The target is Cmr5, a CRISPR type III-B/RAMP module-associated protein from Clostridium: MDNKSRIIDLNRKRAITSYINLKRFLKDCNINDNNKKRMRSCCRKLPLLIKNNGLLNTLNFIKEKDNGKNEFSYLYSWIEDWLNRIEDDHGGDIIKKLVTLDNSGYYIYTKEAIQISIWYKRHAESMIAEAM

The starting design is a 94-residue minibinder: SKEEKRQKVIDEVEKMKAAGKSPEEIAAALLKALQDNEDDEDLIDFYMDALADILEAIKGERSKQEYADKFREAGLSAEDAEDLADIVYNIYNQ

The predicted pose of the binder on its target:
């Protein structure tokens, strides 16, 4: 009801959440330099991948590369957790959710995924050095 | 310079700690700094980094409502306090 009086608007939530998530990934002792390089590359491409291929296809692609402990595991989890917040579906399976949505619902989720992915691209470019 | 901006943010946080400010009060101040400096990409990054460190330091040990109460006491509106508490609770999981 009173969302309009906030210092923390939705875009600032996206920015803070994505920053914390990427910072924790970079601090994980099980994440090597190649994982970091691939995370940077993935994040830079992510907004266009969603726009051009669609949210569901993008998530399936990431999940296929997810081995439980790599950059794709983190990236999939971040997008899933964020999108599950739209309807308070904590712990839900985002792919199962997306296949049940009508076109307008699917568009809302896709637009939101693009918005937060723009922050992941920005943060990855600033926080992860390009290889020399 | 970028390094001067980074040091500025570090000094601001250390000054607040030296003044006895709680982590919640420091987090509230960092949120306001993010808003006040939204046009400076370097300062935004450095304030976000400092905020992330503060939130990491206070994660766990409290319910979402307890975090919200503490942030409100630290000067955030009830709704901003709830939103920051939601961020801490959902990201850091108890």
């Amino acid at each position: 009801m009173d969302n309009k009086s906030r210092i923390i608007d939705l875009n600032r939530k996206r920015a803070i959440t994505s920053y914390i998530n990427l910072k924790r990934f970079l601090k994980d002792c099980n994440i090597n330099d190649n994982n970091k390089k691939r995370m940077r590359s993935c994040c830079r491409k992510l907004p266009l991948l969603i726009k051009n291929n669609g949210l569901l296809n993008t998530l399936n692609f990431i999940k296929e590369k997810d081995n439980g402990k790599n950059e794709f595991s983190y990236l999939y989890s971040w997008i899933e957790d964020w999108l599950n917040r739209i309807e308070d579906d904590h712990g839900g399976d985002i792919i199962k959710k997306l296949v049940t949505l009508d076109n307008s619902g699917y568009y809302i989720y896709t637009k939101e995924a693009i918005q937060i992915s723009i922050w992941y691209k920005r943060h990855a470019e600033s926080m992860i050095a390009e290889a020399m | 310079s970028k390094e001067e901006k980074r040091q500025k943010v570090i000094d601001e946080v250390e000054k607040m700690k030296a003044a006895g400010k709680s982590p919640e009060e420091i987090a509230a101040a960092l949120l306001k700094a993010l808003q006040d400096n939204e046009d400076d990409e370097d300062l935004i990054d450095f304030y976000m980094d400092a905020l992330a460190d503060i939130l990491e330091a206070i994660k766990g040990e409290r319910s979402k409502q307890e975090y919200a109460d503490k942030f409100r006491e630290a000067g955030l509106s009830a709704e901003d306090a709830e939103d920051l508490a939601d961020i801490v609770y959902n990201i850091y999981n108890q």

The site is a mostly helical surface where the target's Ile7, Ile8, Ala15, Ile16, Tyr19 and Ile20 lie among positively charged residues, including Arg6, Arg12, Lys13 and Lys23. Every structure and outcome here is computed, and none comes from a measurement. Each variant is compared with its parent, the best design so far. Residues belong to the binder unless identified as the target's.

## Variant 1: position 90

If you put serine in place of Asn90, predicted binding goes up. On helix 5, asparagine only grazes the target's Arg85 and His90, whereas serine hydrogen bonds to that arginine, perhaps because its short side chain positions an oxygen better. Leu34 also settles against the target's Ile16. This variant becomes the parent.

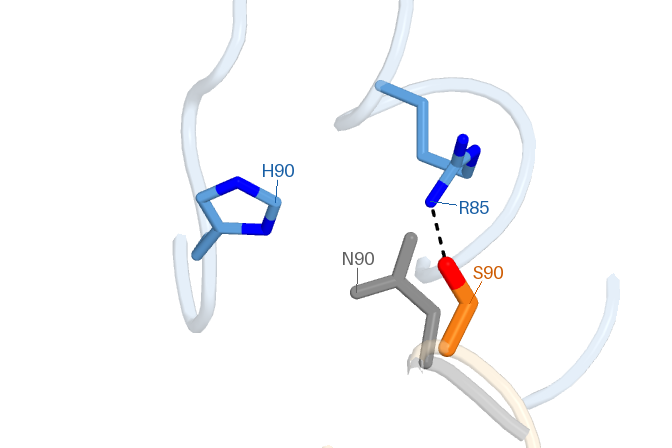
Serine (new, orange) in place of Asn90 (old, gray), with the target's Arg85 and His90 (blue). Dashes in these pictures mark polar contacts in a single prediction; the text follows the consensus of the predictions, so the two can differ.

## Variant 2: position 55

With asparagine in place of Leu55, the binder is predicted to hold the target far less firmly. Both side chains merely brush the target's Ile20, so the contacts do not explain the drop. Leucine, which stays, may support the packing of helix 3 within the binder.

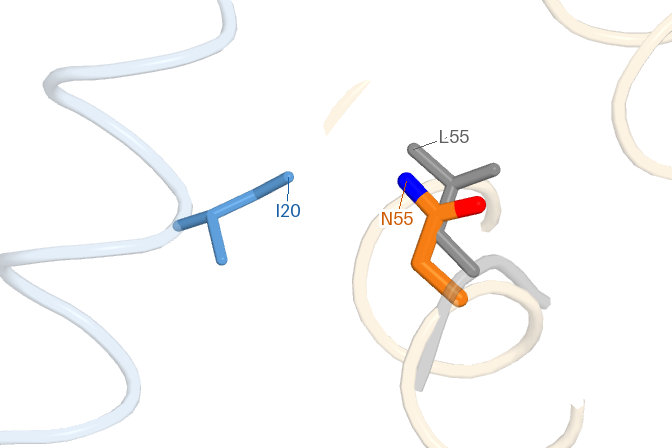
Asparagine in place of Leu55, with the target's Ile20.

## Variant 3: position 53

Modelled binding with glutamate in place of Asp53 trails far behind the parent's. The longer acid on helix 3 keeps the salt bridge to the target's Lys23 and adds one to its Lys27. Elsewhere, Leu34 leaves the target's Ile16 and Met48 leaves the target's His123, losses that may outweigh an extra charge pair. Aspartate stays.

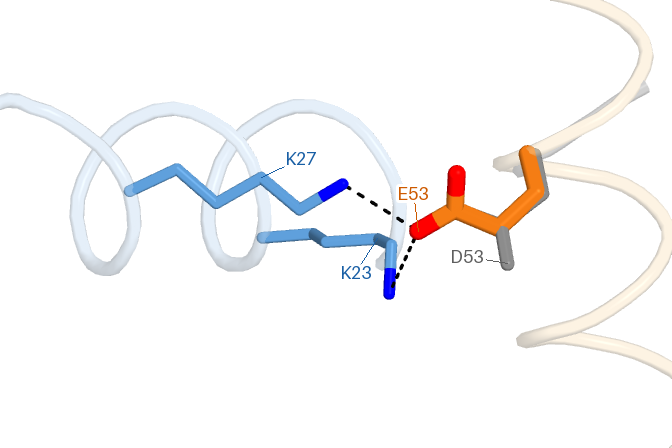
Glutamate in place of Asp53, with the target's Lys23 and Lys27.

## Variant 4: position 49

If you put tyrosine in place of Asp49, predicted binding goes down. This helix 3 aspartate hydrogen bonds to the target's Tyr19 and pairs with its Lys23. Tyrosine instead rests against the target's Tyr19 and His123, and the binder shifts. Ring packing seems a poor substitute for the polar bonds, and the mutation is dropped.

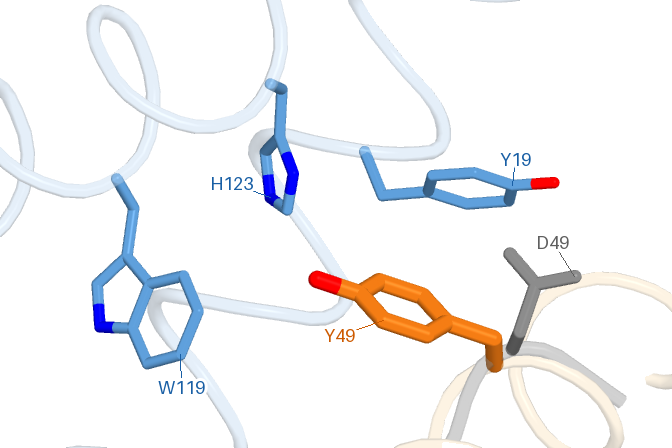
Tyrosine in place of Asp49, the old binder overlaid on the new pose, with the target's Tyr19, Trp119 and His123.

## Variant 5: position 34

With lysine in place of Leu34, the binder is expected to hold the target far less firmly. Leucine on helix 2 meets the target's Ile16, while the lysine variant cannot be placed reliably. A positive charge near the target's Arg12 may be unwelcome. Leucine stays.

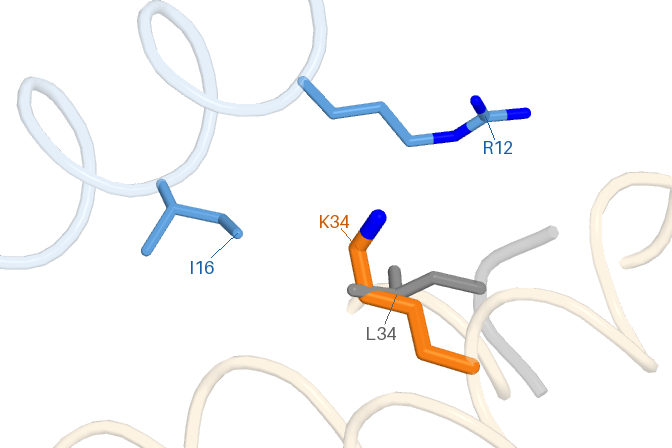
Lysine in place of Leu34, with the target's Arg12 and Ile16.

## Variant 6: positions 31 and 45

Computed binding with valine in place of Leu31 and tyrosine in place of Asp45 resembles the parent's. On helix 2, valine keeps contact with the target's Ile8 and adds its Ile7. On helix 3, tyrosine trades a salt bridge with the target's Arg122 for contacts with its Tyr19, His123 and Ser126, including a hydrogen bond to the histidine. Gains and losses may cancel, and neither mutation is kept.

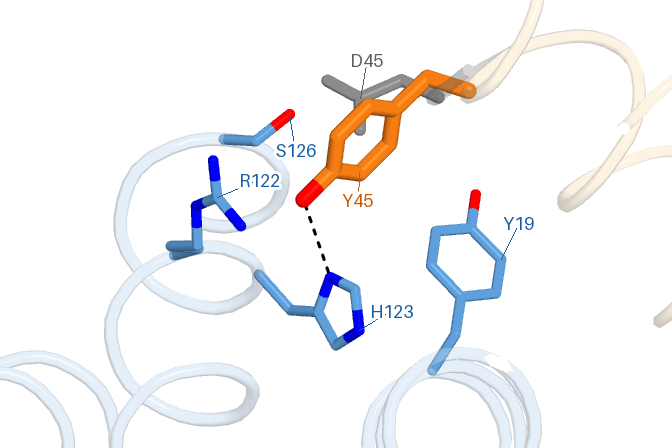
Tyrosine in place of Asp45, with the target's Tyr19, Arg122, His123 and Ser126.

## Variant 7: positions 34 and 45

If you put glutamine in place of Leu34 and proline in place of Asp45, predicted binding stays about level. Glutamine gives up the target's Ile16 but hydrogen bonds to its Arg12, suggesting that an uncharged polar group can serve here. Proline loses the salt bridge to the target's Arg122, which again looks dispensable. The parent stands.

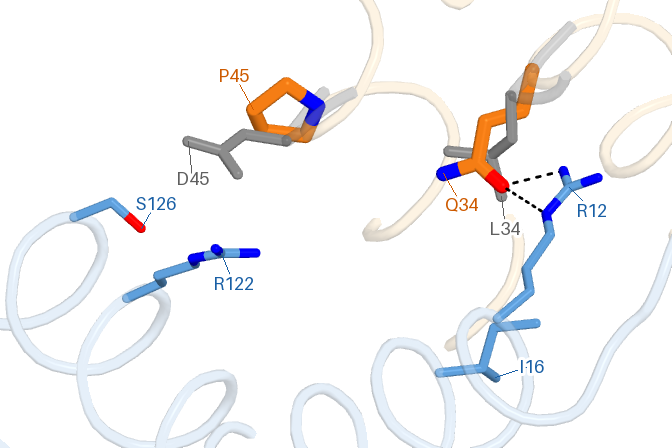
Glutamine in place of Leu34 and proline in place of Asp45, with the target's Arg12, Ile16, Arg122 and Ser126.

## Variant 8: positions 45 and 48

With asparagine in place of Asp45 and leucine in place of Met48, the binder is predicted to hold the target more firmly. Like methionine, this helix 3 leucine meets the target's Ala15 and Tyr19, but it exchanges the target's His123 for Ile16. A branched hydrocarbon may suit that nonpolar patch, though neither mutation is tested alone. Both are carried forward, despite lost polar bonds at positions 45, 86 and 90.

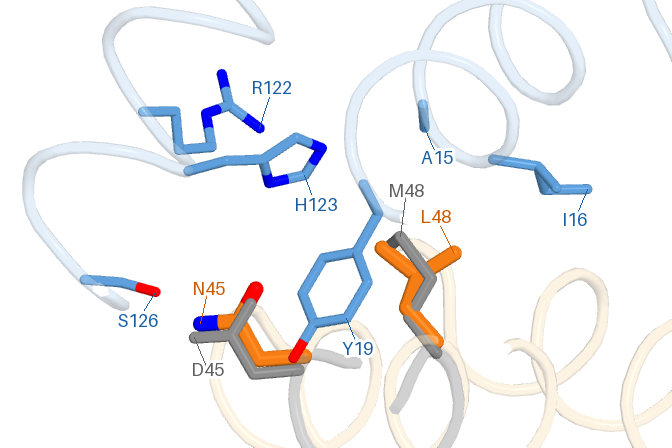
Leucine in place of Met48 and asparagine in place of Asp45, with target residues including Ala15, Ile16, Tyr19 and Arg122.

## Variant 9: position 88

Modelled binding with alanine in place of Val88 resembles the parent's. Neither side chain on helix 5 makes lasting contact with the target, which probably explains why trimming it matters little. Valine stays.

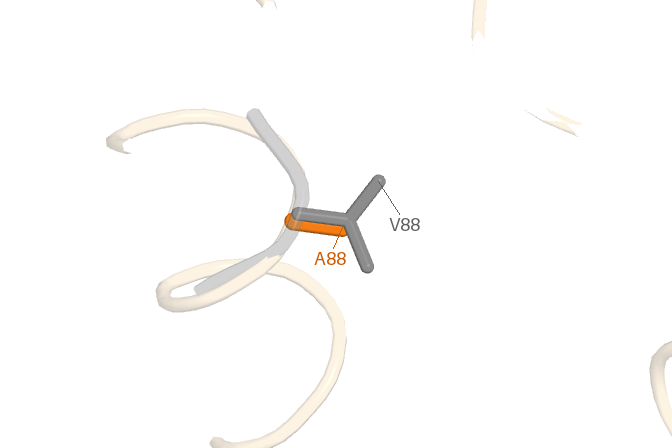
Alanine in place of Val88, with no target residue close enough to draw.

## Variant 10: positions 44 and 61

If you put phenylalanine in place of Ile44 and aspartate in place of Glu61, predicted binding goes up. Isoleucine has no lasting target contact, but the larger ring reaches from helix 3 to the target's Ala15 and Trp119. Glu41 and Glu56 gain salt bridges to the target's Arg122 and Lys27, respectively. Loop position 61 stays off the interface, making the ring the likelier contributor, though this is unproven. Both mutations join the parent.

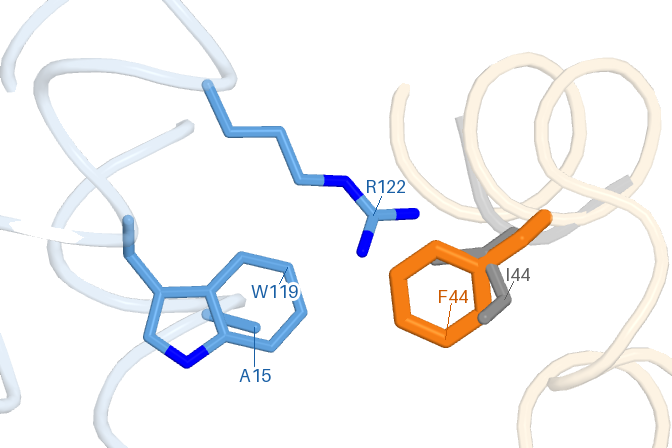
Phenylalanine in place of Ile44, with the target's Ala15, Trp119 and Arg122.

## Variant 11: positions 48 and 76

With methionine in place of Leu48 and alanine in place of Leu76, the modelled hold is far weaker. The binder shifts, and methionine meets the target's Ile16 and Thr17, leaving its Ala15 and Tyr19. Loop position 76 and Leu31 both lose the target's Ile7. Either mutation could be disrupting nonpolar packing, and neither is kept.

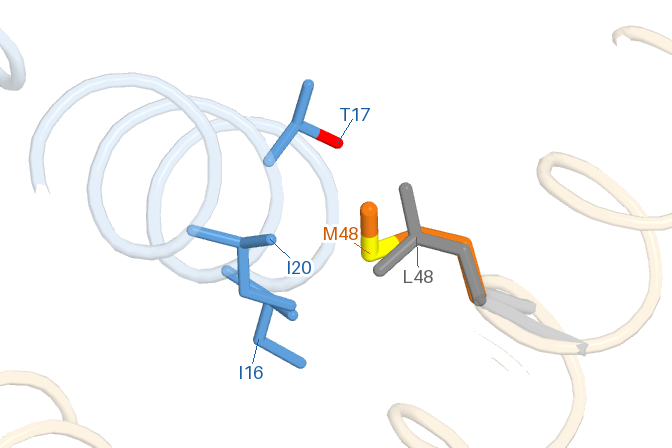
Methionine in place of Leu48, the old binder overlaid on the new pose, with the target's Ile16, Thr17 and Ile20.

## Variant 12: positions 35 and 79

Computed binding with alanine in place of Gln35 and aspartate in place of Glu79 resembles the parent's. Alanine on helix 2 still touches the target's Arg12 but loses a hydrogen bond to the backbone of its Arg6. Aspartate on helix 5 gains a salt bridge to that same Arg6, possibly compensating. The parent stands.

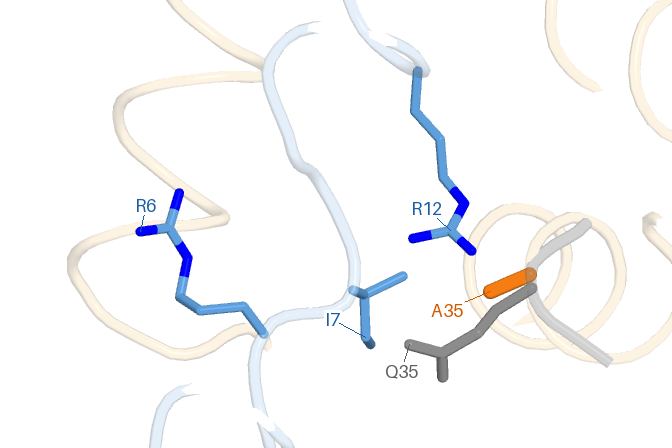
Alanine in place of Gln35, with the target's Arg6, Ile7 and Arg12.

## Variant 13: positions 35 and 79 again

If you put methionine in place of Gln35 and arginine in place of Glu79, predicted binding roughly stays put. Methionine keeps only the contact with the target's Arg12, and position 79 lies against the target's Arg6 even with its charge reversed. Both positions seem permissive. Neither mutation is kept.

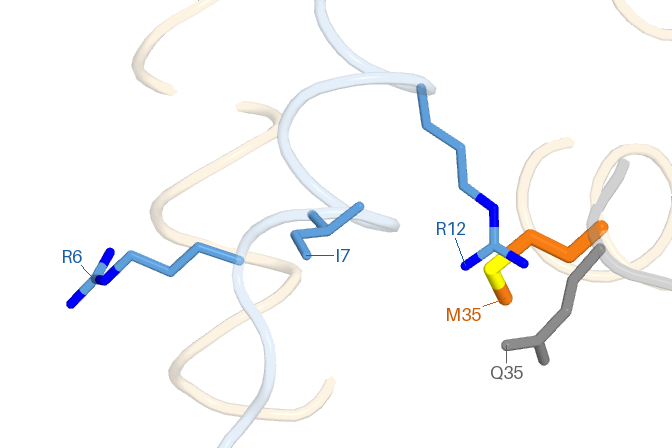
Methionine in place of Gln35, with the target's Arg6, Ile7 and Arg12.

## Variant 14: position 56

With tryptophan in place of Glu56, the binder is expected to hold the target far less firmly. Helix 3 loses its salt bridge to the target's Lys27, and the ring leans on the target's Arg24. Ile91 loses its backbone hydrogen bond with that arginine, so bulk may hurt as well as lost charge. Glutamate stays.

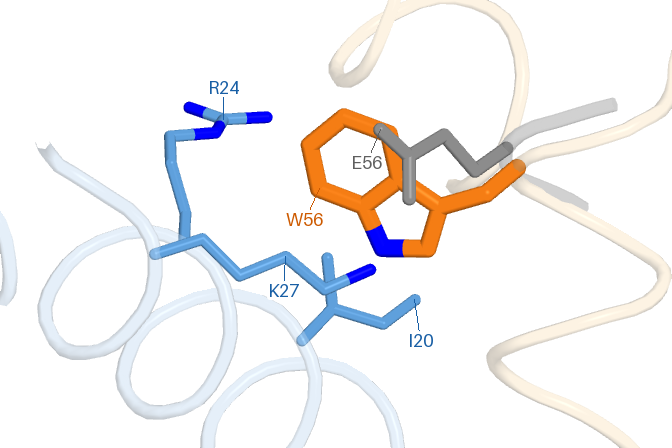
Tryptophan in place of Glu56, with the target's Ile20, Arg24 and Lys27.

## Variant 15: positions 52 and 94

Modelled binding with leucine in place of Ala52 and asparagine in place of Gln94 falls far short of the parent's. Position 52 on helix 3 moves from the target's Tyr19 to its Ile20, and Asp53 parts from the target's Lys23, hinting at crowding. The shortened terminal residue also loses a hydrogen bond to the target's His90, so the cause is uncertain. Both mutations are dropped.

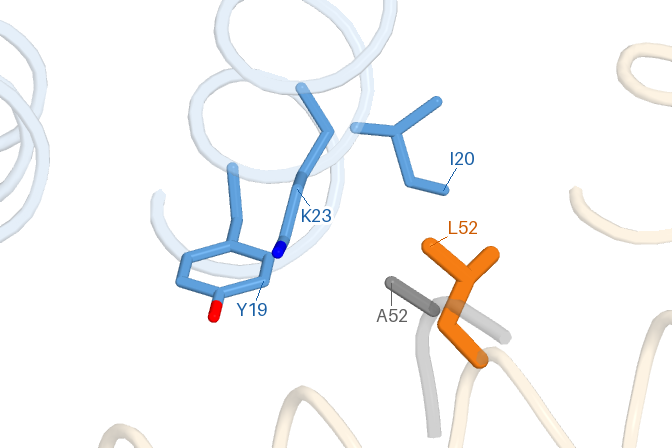
Leucine in place of Ala52, with the target's Tyr19, Ile20 and Lys23.

## Variant 16: positions 32 and 53

If you put tryptophan in place of both Lys32 and Asp53, predicted binding goes down sharply. Trp32 on helix 2 makes fuller contact with the target's Ile7, but Trp53 only skims its Lys23. The missing salt bridge there is a plausible cause, although Trp32 may contribute. The parent stands.

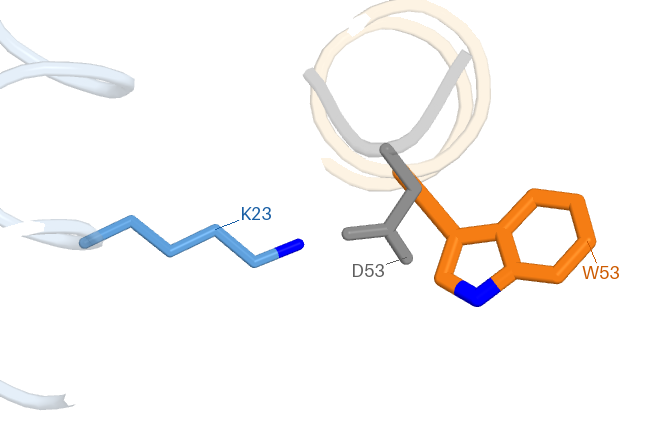
Tryptophan in place of Asp53, with the target's Lys23.

## Variant 17: positions 49 and 86

With histidine in place of Asp49 and tyrosine in place of Asp86, the predicted hold is far weaker. These acids on helices 3 and 5 pair with the target's Lys23 and Arg85 in the parent. The variant yields no dependable bound structure, so lost charge pairing is only an inference. Both aspartates stay.

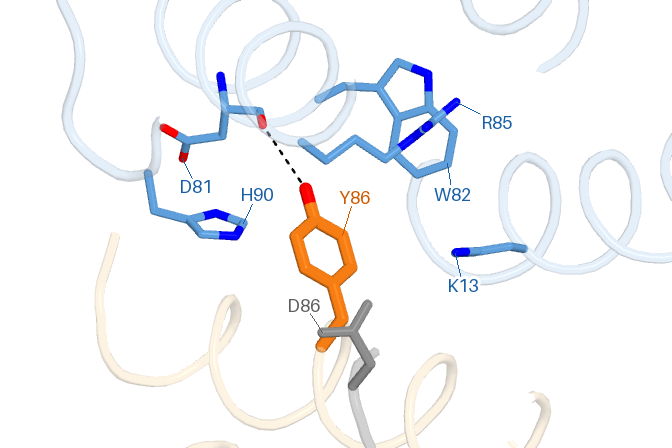
Tyrosine in place of Asp86, with target residues including Lys13, Arg85 and His90.

## Variant 18: positions 79 and 86

Computed binding with alanine in place of Glu79 and asparagine in place of Asp86 trails far behind the parent's. Helix 5 loses acids facing the target's Arg6 and Arg85, and the binder's placement becomes uncertain. Since position 79 accepts arginine, suspicion falls on position 86, although variant 8 improves without its salt bridges. Neither mutation is kept.

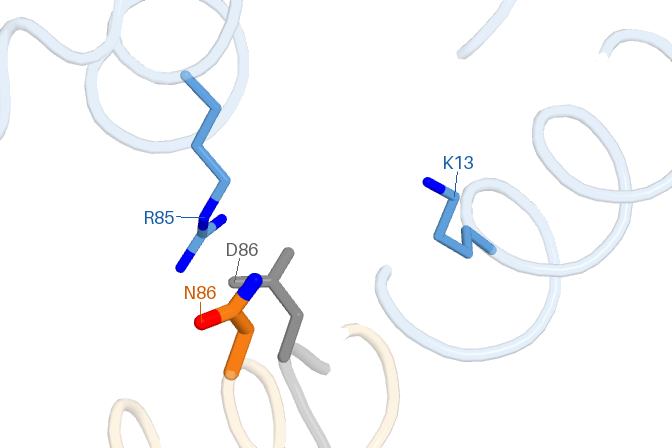
Asparagine in place of Asp86, with the target's Lys13 and Arg85.

## The resulting design

Variant 10 is the best overall, with predicted binding far above the start: SKEEKRQKVIDEVEKMKAAGKSPEEIAAALLKALQDNEDDEDLFNFYLDALADILEAIKGDRSKQEYADKFREAGLSAEDAEDLADIVYSIYNQ

It carries Phe44, Asn45, Leu48, Asp61 and Ser90.

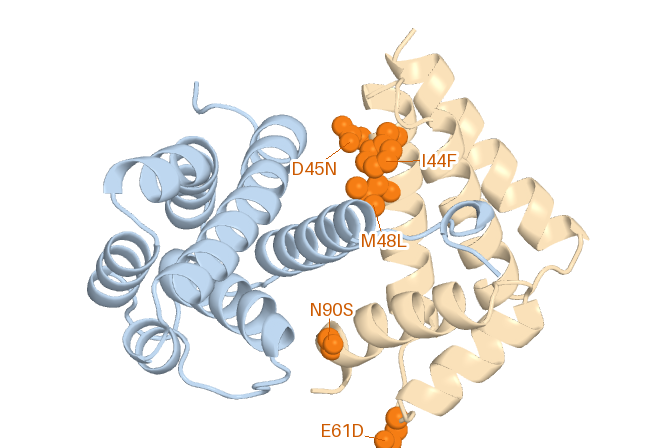
The final complex, with the target pale blue, the binder pale orange and the changed side chains as orange spheres.

The predictions favor a nonpolar center bordered by acids. Phe44 and Leu48, each introduced with another mutation, cover the target's Ala15, Ile16, Tyr19 and Trp119, while Leu31 and Leu76 meet its Ile7. Asp49, Asp53, Glu56 and Asp86 pair with the target's Lys23, Lys27 and Arg85, and a small hydroxyl side chain suits position 90. Asp80, Asp83, Ile87 and Ile91 also line the interface but remain untested.

Positions 35, 45 and 79 appear to allow variety. The predictions favor keeping Leu55 and probably a small residue at 52, and avoiding positive charge at 34, aromatic replacements for the bordering acids, and even a longer acid at 53.